# Mutations in an antibody Fv directed at CutA

The target was the periplasmic divalent cation tolerance protein CutA from Candidatus Omnitrophota.

Target sequence: MKYCMVFMTAPQGPEARSLADMLLKKRLCACVNIVKGMASFFWWQGRIDAARESLLIAKTEQRLLKKIVREVRRVHSYSVCEIIAMPIVAGSAPYLEWISASLRKGRTA

Starting Fv, numbered sequentially along each chain: VH: QVQLKESGPDLVQPSQTLSLTCTVSGFSLTTYHVHWVRQPPGKGLEWVGTLKNAGATFYNSALKSRLSISRDTSKNQVFLKLSSLETEDTAMYYCTRPSSIRRYARALEYWGQGTSVTVSS VL: DIQMTQTTSSLSASLGDRVTFSCRASQDIDDNVNWYQQKPDGTVKLLIFYASRLNSGVPSRFSGSGSGTDYSLTIANLEQEDFATYFCQQAYNKLLTFGSGTKLEIK

The two are predicted to dock like this:
Amino acid sequence: MKYCMVFMTAPQGPEARSLADMLLKKRLCACVNIVKGMASFFWWQGRIDAARESLLIAKTEQRLLKKIVREVRRVHSYSVCEIIAMPIVAGSAPYLEWISASLRKGRTA
Amino acid sequence: QVQLKESGPDLVQPSQTLSLTCTVSGFSLTTYHVHWVRQPPGKGLEWVGTLKNAGATFYNSALKSRLSISRDTSKNQVFLKLSSLETEDTAMYYCTRPSSIRRYARALEYWGQGTSVTVSS
Amino acid sequence: DIQMTQTTSSLSASLGDRVTFSCRASQDIDDNVNWYQQKPDGTVKLLIFYASRLNSGVPSRFSGSGSGTDYSLTIANLEQEDFATYFCQQAYNKLLTFGSGTKLEIK
């Protein structure tokens, strides 16, 4: 099984939790970590601007990436969403197995 | 140049369905969200609903059961349908577009001039 | 739902005055407030976003401030074109709630 971490950004406020809840309820991610208070710097209107955002880190299987992108784009307040993934090259076997178990409906007990 | 223009009937009867069109230019409906906002006479602004660039919709909970927002991207048009009209639905109706495709996407920079709708027998 | 309260329905001021509009959110909205001007003809313009950021093309006599639940819009050196109604709006969630507005009238 190929596992990955998915990094997403959201506006500061309730949206990050709402995205996490949606992904978990749809069994698209095993867990989502939310880091609030991220300082973002970016080009806007010819200048470097700044905003506070939340960072979401989801753990999942690579096979679900297309569906994650589709579902997040449907509900995200941004029109151009930051959704990027990195492979998990190694991890503790019980944790990786827990990721797979968590993605199966009604079978984690 | 970004422009939005609302059109539709100015007088409708109770129990009928209101149909409004927002015609946009200078941007793509697949790039930006479009919002509907209304203002009853002598009152403040009330958000009606949102059509996201990906096609999903979100509605004001008070109107949700009677409201439908849709689009025709090839004609650069957004549609609002509000069924079972009441006299309280009398308002100026605006369509508006946010400033940005990412951050500040809830700041409504571009507004149409509005269209007046009266719901009366 | 987040409520936005503008308790003052109208303010009177003279040309050249400094005026301040107040807006209170029902919860901490972390600077996620926008301010709008509505002219008597119904034209609506975005003035301030993210509590204090001036929108492109808006004169520098406009400024925004506040934090948490309490936010303000200030106009320095009031001009004839500034007689209008001013609305705050929360941008903390997607429900886009507006305040009831404060009308600025000539004294």

All structures and outcomes reported here were computed predictions, and none was verified by measurement.

## 1. Light-chain Arg53

Tyrosine in place of light-chain Arg53 seemed unfavorable to predicted binding, so the starting design remained the baseline. The arginine had formed a salt bridge with target Asp49 and a hydrogen bond to the Ala50 backbone. The mutant could not be placed reliably on CutA, possibly because neutral tyrosine could not replace that charge pair.

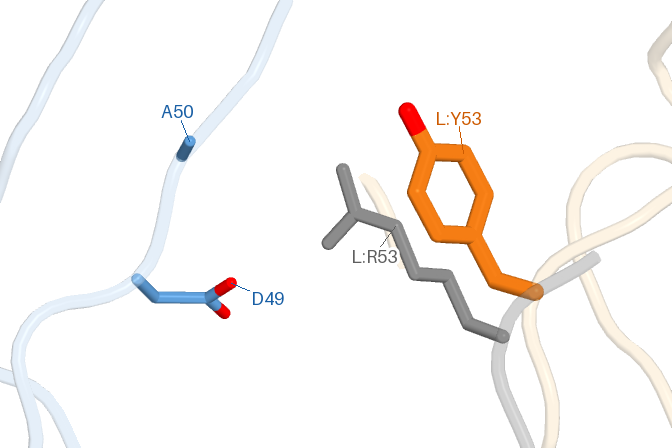
Tyrosine (orange) in place of light-chain Arg53 (gray), with target Asp49 and Ala50 (blue). The close-ups each come from a single predicted structure, whose polar contacts are dashed; the description keeps to bonds found in a majority of the models.

## 2. Heavy-chain Lys52

With phenylalanine in place of heavy-chain Lys52, predicted affinity was far higher, and this mutant became the baseline. The CDR-H2 lysine had rested against target Arg74 and Val75 and hydrogen-bonded to the His76 backbone. Phenylalanine packed along that whole stretch, while heavy-chain His33 took over the hydrogen bond. A neutral ring probably suited this helix end better than a positive charge beside target Arg74.

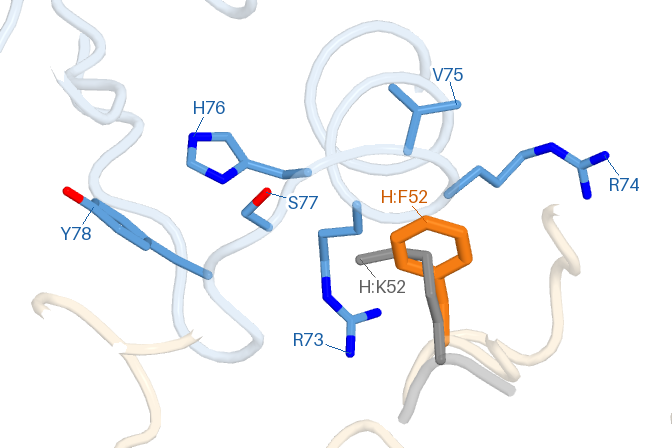
Phenylalanine in place of heavy-chain Lys52, with target Arg73 through Tyr78.

## 3. Heavy-chain Ile101

The mutant with proline in place of heavy-chain Ile101 was modelled as a binder equivalent to the baseline and was not kept. Either residue at this CDR-H3 position paired its backbone with those of target Ser79 and Val80 and lay against Val80, suggesting that the main chain did most of the work.

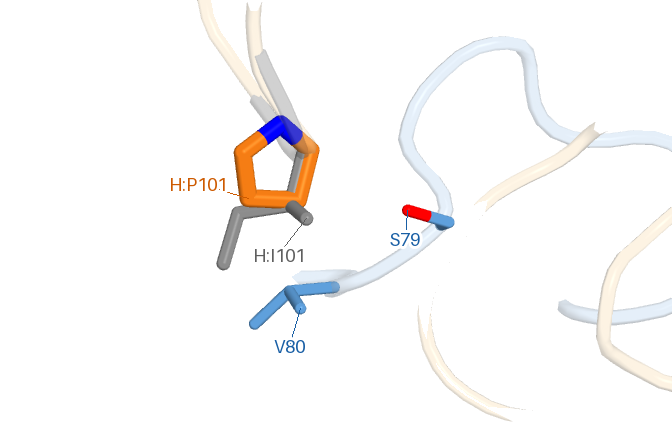
Proline in place of heavy-chain Ile101, with target Ser79 and Val80.

## 4. Heavy-chain Ala54, Ala56 and Arg106

In the heavy chain, glycine in place of Ala54, asparagine in place of Ala56 and glycine in place of Arg106 seemed strongly unfavorable to predicted binding. The alanines had contacted target Arg73 and Arg74, while the arginine had engaged target Pro11, Glu15 and Ser77. No dependable binding geometry emerged. Losing the Glu15 salt bridge and loosening the loops with glycine were plausible causes that could not be separated.

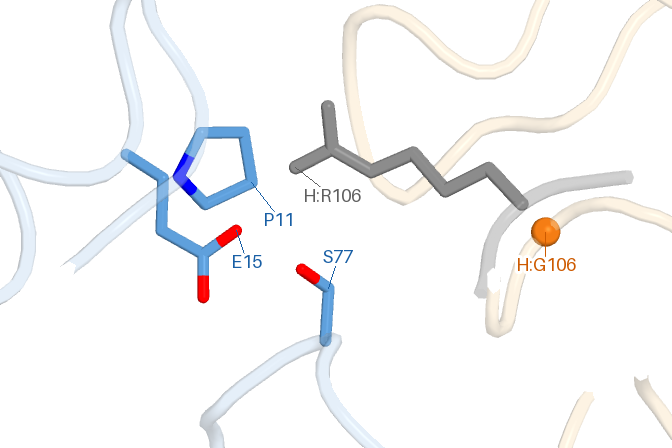
Glycine in place of heavy-chain Arg106, with target Pro11, Glu15 and Ser77.

## 5. Heavy-chain Ala54, light-chain Tyr50 and Tyr92

With tryptophan in place of heavy-chain Ala54, glutamate in place of light-chain Tyr50 and alanine in place of light-chain Tyr92, predicted affinity fell far below the baseline. The original residues had respectively contacted target Arg73, grazed Arg52, and covered Gly13 and Pro14. The mutant's placement was uncertain, so crowding by tryptophan and loss of ring packing against target Pro14 remained conjectures.

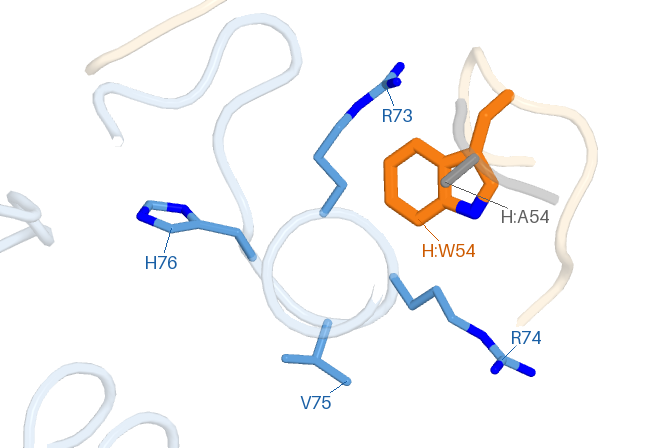
Tryptophan in place of heavy-chain Ala54, with target Arg73 through His76.

## 6. Heavy-chain Arg106

The mutant with asparagine in place of heavy-chain Arg106 was modelled as a compromised binder. The CDR-H3 arginine had packed against target Pro11, formed a salt bridge with Glu15 and hydrogen-bonded to Ser77. Asparagine only brushed Ser77, apparently lacking the necessary reach and charge, and new contacts elsewhere did not compensate.

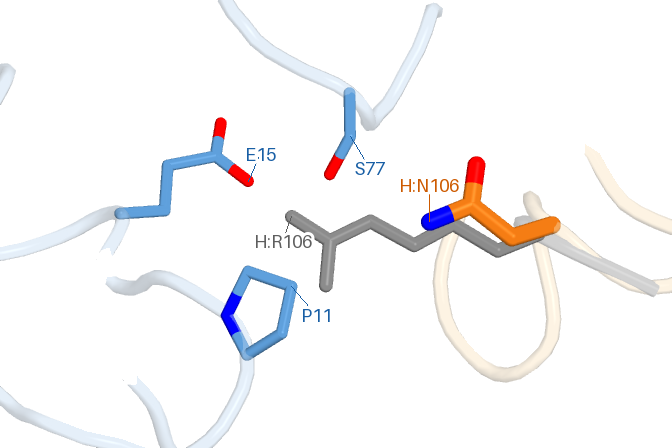
Asparagine in place of heavy-chain Arg106, with target Pro11, Glu15 and Ser77.

## 7. Heavy-chain Ala54, Arg103 and Tyr104

In the heavy chain, valine in place of Ala54, tyrosine in place of Arg103 and phenylalanine in place of Tyr104 seemed favorable to predicted binding, and all entered the baseline. Valine reached target Arg74 as well as Arg73. The new tyrosine still lay against target Phe42 and Glu53, while the Glu53 salt bridge passed to heavy-chain Arg102. Phenylalanine gave up hydrogen bonds to target Asp49 and Ala50 but added Ala51 to its packing with Phe42 and Trp44. Neutral rings may have suited this aromatic patch, although no mutation was tested alone.

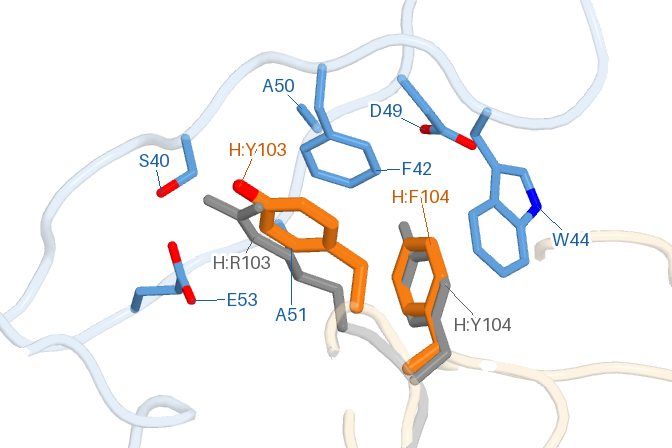
Phenylalanine and tyrosine in place of heavy-chain Tyr104 and Arg103, with target Phe42, Trp44, Ala51 and Glu53.

## 8. Heavy-chain Ile101

With proline in place of heavy-chain Ile101, predicted affinity was similar to that of the updated baseline, which was retained. The backbone pairing with target Ser79 and Val80 persisted, with a further hydrogen bond to Ser79, while light-chain Tyr50 lost contact with target Ala51 and Arg52.

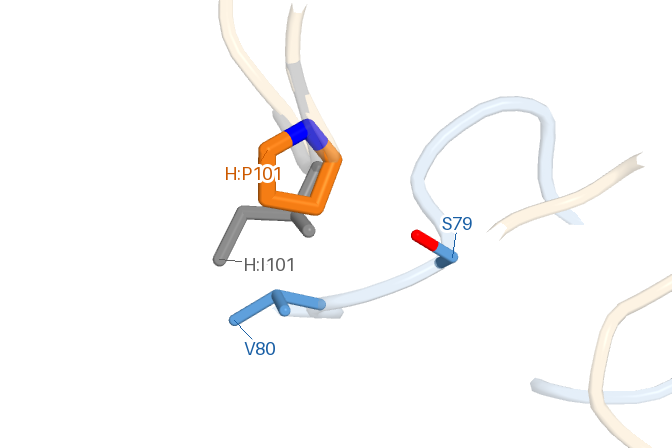
Proline in place of heavy-chain Ile101, beside target Ser79 and Val80.

## 9. Heavy-chain Arg102, light-chain Arg53 and Ser56

The mutant with asparagine in place of heavy-chain Arg102, aspartate in place of light-chain Arg53 and isoleucine in place of light-chain Ser56 was modelled as a severely compromised binder. The heavy-chain arginine had paired with target Glu53 and Glu82, and the light-chain arginine with target Asp49; the serine had scarcely reached target Gln45. The mutant had no trustworthy orientation, perhaps because positive charges facing these acids had been removed or reversed.

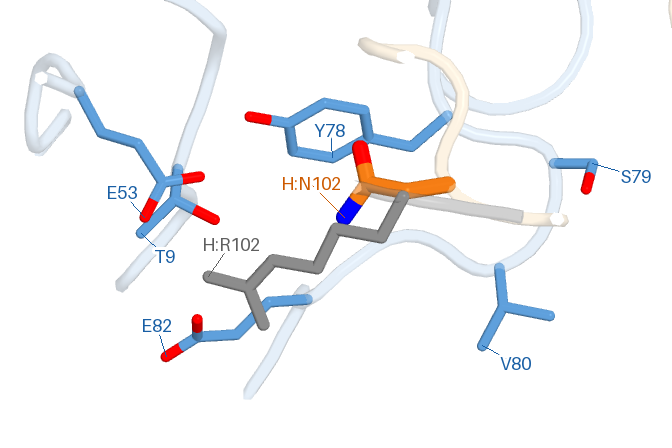
Asparagine in place of heavy-chain Arg102, overlaid on the baseline pose, with target Thr9, Glu53, Tyr78 and Glu82.

## 10. Heavy-chain Ile101, Arg102 and Ala105

In the heavy chain, phenylalanine in place of Ile101, threonine in place of Arg102 and glutamine in place of Ala105 seemed strongly unfavorable to predicted binding. Phenylalanine preserved the backbone pairing, and glutamine engaged target Ser77 and Tyr78 more fully than alanine had. Threonine, however, met only target Val80, forfeiting the arginine's contacts with Thr9, Glu53, Tyr78 and Glu82. The missing salt bridges were the likeliest explanation.

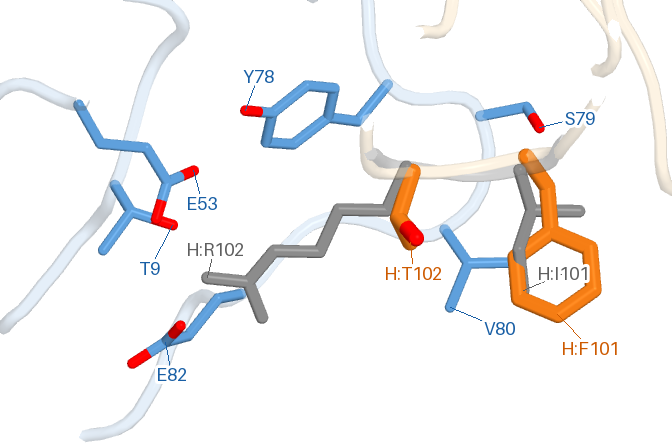
Phenylalanine and threonine in place of heavy-chain Ile101 and Arg102, with target Glu53, Ser79, Val80 and Glu82.

## 11. Heavy-chain Tyr32 and Phe52, light-chain Phe49

With serine in place of heavy-chain Tyr32, isoleucine in place of heavy-chain Phe52 and tryptophan in place of light-chain Phe49, predicted affinity was below the baseline. Serine, like tyrosine, only skimmed target Ser79, and the framework tryptophan extended packing from target Trp44 to Phe42. Isoleucine kept target Arg74 but lost Val75 and His76, suggesting that it covered the helix end less well than a flat ring.

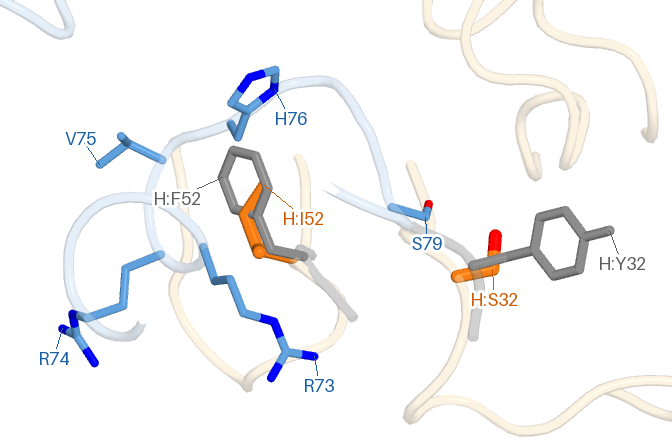
Isoleucine and serine in place of heavy-chain Phe52 and Tyr32, with target Arg73 through His76 and Ser79.

## 12. Heavy-chain Val54, Ile101 and Arg102

The heavy-chain mutant with alanine in place of Val54, glycine in place of Ile101 and glutamate in place of Arg102 was modelled as a much poorer binder. Alanine still contacted target Arg73 and Arg74, and glycine kept the backbone pairing but no longer packed against target Val80. Glutamate put a negative charge beside target Glu53 and Glu82, probably turning attraction into repulsion.

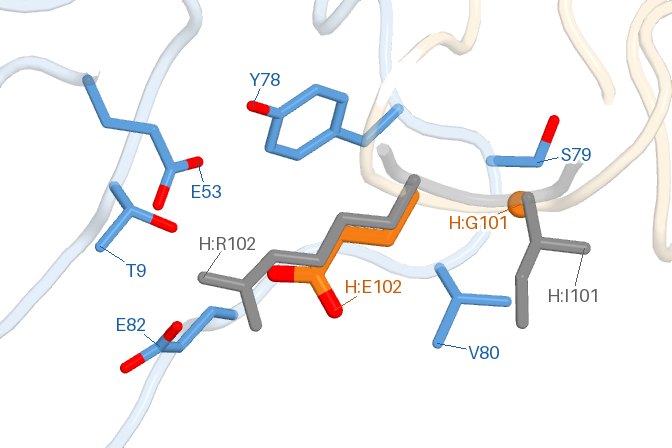
Glutamate and glycine in place of heavy-chain Arg102 and Ile101, with target Glu53, Tyr78, Val80 and Glu82.

## 13. Heavy-chain Thr31 and Ile101, light-chain Asp30

Alanine in place of heavy-chain Thr31, proline in place of heavy-chain Ile101 and serine in place of light-chain Asp30 seemed favorable to predicted binding and were carried into the baseline. Alanine kept the backbone hydrogen bond to target Ser79, and proline added to its own backbone bonding there. Serine gave up the aspartate's salt bridge with target Arg52 and only grazed Gln12. Other light-chain contacts with target Arg52 also disappeared, while light-chain Asn32 bonded to target Gln12 and heavy-chain His33 met target Tyr78. These exchanges did not clearly explain the gain, and proline alone had been neutral.

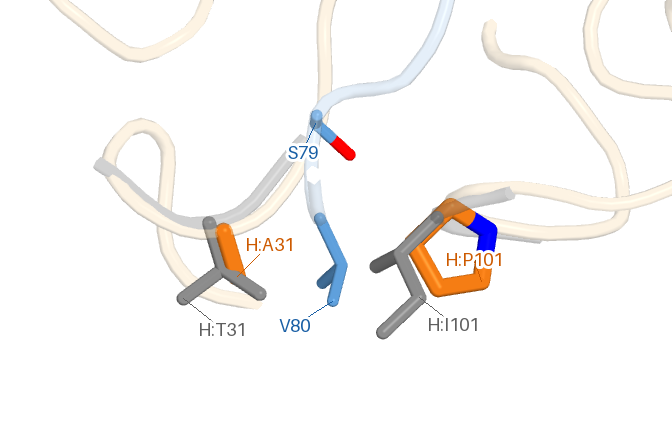
Proline and alanine in place of heavy-chain Ile101 and Thr31, with target Ser79 and Val80.

## 14. Heavy-chain Phe52, Tyr103 and Phe104

With tyrosine in place of Phe52, aspartate in place of Tyr103 and tryptophan in place of Phe104, all in the heavy chain, predicted affinity was below the baseline. The new tyrosine lost target His76, aspartate withdrew from target Phe42 and Glu53, and tryptophan exchanged target Phe42 and Trp44 for Ala50 and Tyr78. Uncovering the aromatic patch and placing an acid near target Glu53 may each have contributed.

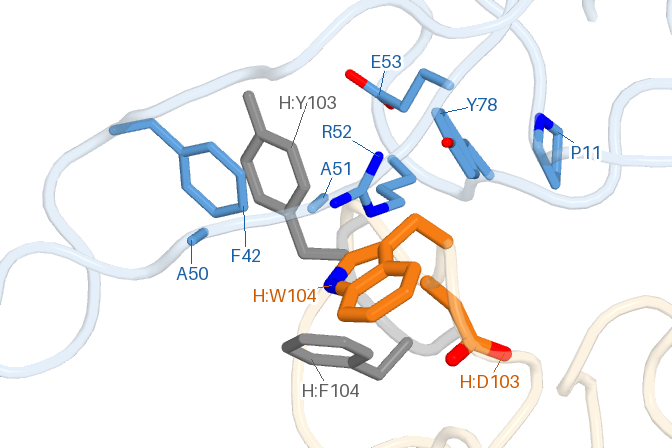
Tryptophan and aspartate in place of heavy-chain Phe104 and Tyr103, with target Phe42, Ala51, Glu53 and Tyr78.

## 15. Heavy-chain Phe104, light-chain Phe49 and Lys94

The mutant with valine in place of both heavy-chain Phe104 and light-chain Phe49, and methionine in place of light-chain Lys94, was modelled as a compromised binder. The heavy-chain ring had covered target Phe42, Trp44 and Ala51, and the light-chain ring had brushed Trp44. Neither valine held a consistent contact, presumably being too short. Methionine traded a hydrogen bond to the target Val75 backbone for packing against Ser77.

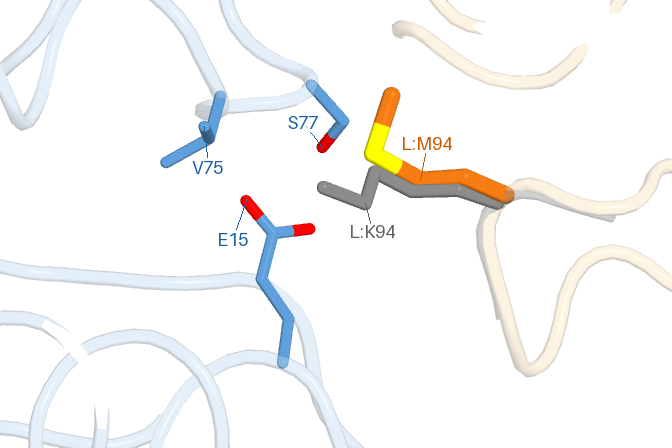
Methionine in place of light-chain Lys94, with target Glu15, Val75 and Ser77.

## 16. Heavy-chain Phe52, light-chain Phe49 and Tyr92

Tryptophan in place of heavy-chain Phe52, tyrosine in place of light-chain Phe49 and aspartate in place of light-chain Tyr92 seemed strongly unfavorable to predicted binding. The complex was too uncertain for new contacts to be assigned. Tryptophan may have crowded target Arg74 through His76, and aspartate may have failed to cover target Gly13 and Pro14; the framework phenylalanine had made only marginal contact with target Trp44.

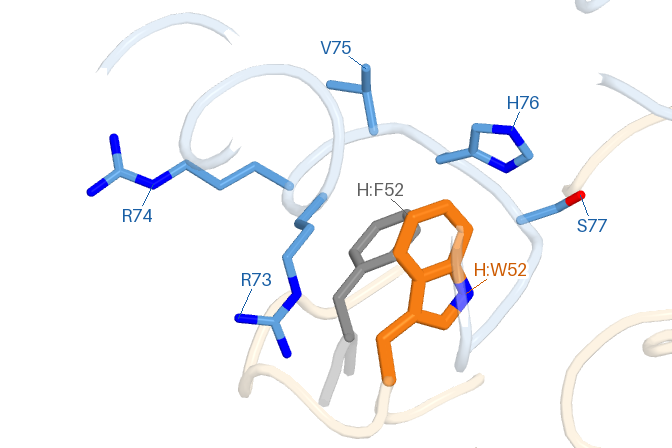
Tryptophan in place of heavy-chain Phe52, with target Arg73 through Ser77.

## 17. Heavy-chain Pro101

With aspartate in place of heavy-chain Pro101, predicted affinity was similar to the baseline, and proline was retained. The additional hydrogen bond to target Ser79 was lost, as was the salt bridge from heavy-chain Arg102 to target Glu53. Backbone pairing and packing against target Val80 survived, again suggesting tolerance of different side chains.

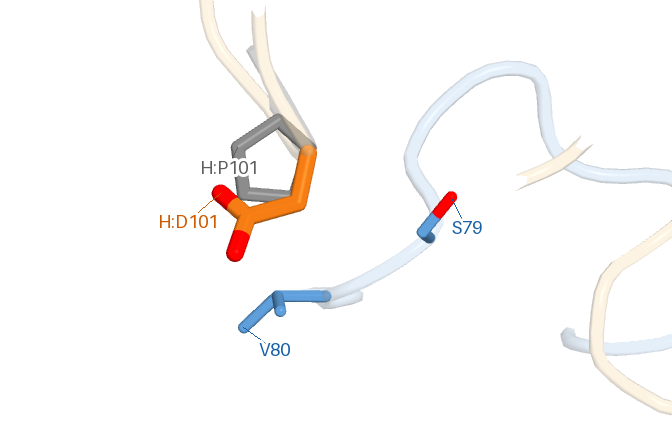
Aspartate in place of heavy-chain Pro101, with target Ser79 and Val80.

## The resulting design and what the predictions favored

Mutant 13 was the best overall, with predicted binding far better than that of the starting design. It combined heavy-chain Ala31, Phe52, Val54, Pro101, Tyr103 and Phe104 with light-chain Ser30.

Final sequence: VH: QVQLKESGPDLVQPSQTLSLTCTVSGFSLTAYHVHWVRQPPGKGLEWVGTLFNVGATFYNSALKSRLSISRDTSKNQVFLKLSSLETEDTAMYYCTRPSSPRYFARALEYWGQGTSVTVSS VL: DIQMTQTTSSLSASLGDRVTFSCRASQDISDNVNWYQQKPDGTVKLLIFYASRLNSGVPSRFSGSGSGTDYSLTIANLEQEDFATYFCQQAYNKLLTFGSGTKLEIK

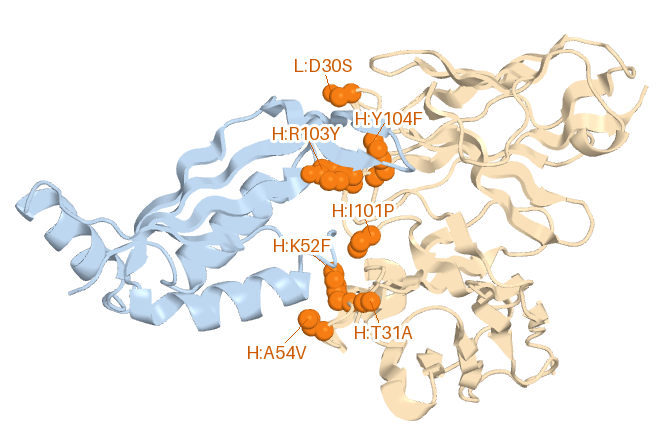
The final complex, with CutA in pale blue, the Fv in pale orange and side chains differing from the start as orange spheres.

The predictions favored long, positive side chains opposite several target acids: heavy-chain Arg102 at Glu53 and Glu82, heavy-chain Arg106 at Glu15, and light-chain Arg53 at Asp49. Single mutations supported the latter two, whereas Arg102 was changed only in combinations, all of which fared far worse.

They also favored neutral rings, most clearly heavy-chain Phe52 against target Arg74 through His76. Combined mutations pointed less directly to heavy-chain Tyr103 and Phe104 over the target's Phe42 and Trp44 patch, and to light-chain Tyr92 over target Gly13 and Pro14. Heavy-chain position 101 appeared to need mainly its backbone pairing with target Ser79 and Val80, and accepted isoleucine, proline or aspartate.

The predictions argued against neutralizing or reversing those arginines, and against shrinking the rings to aliphatic or acidic residues. Added bulk offered no evident benefit either: every mutant that introduced tryptophan fared worse, although each also carried other mutations.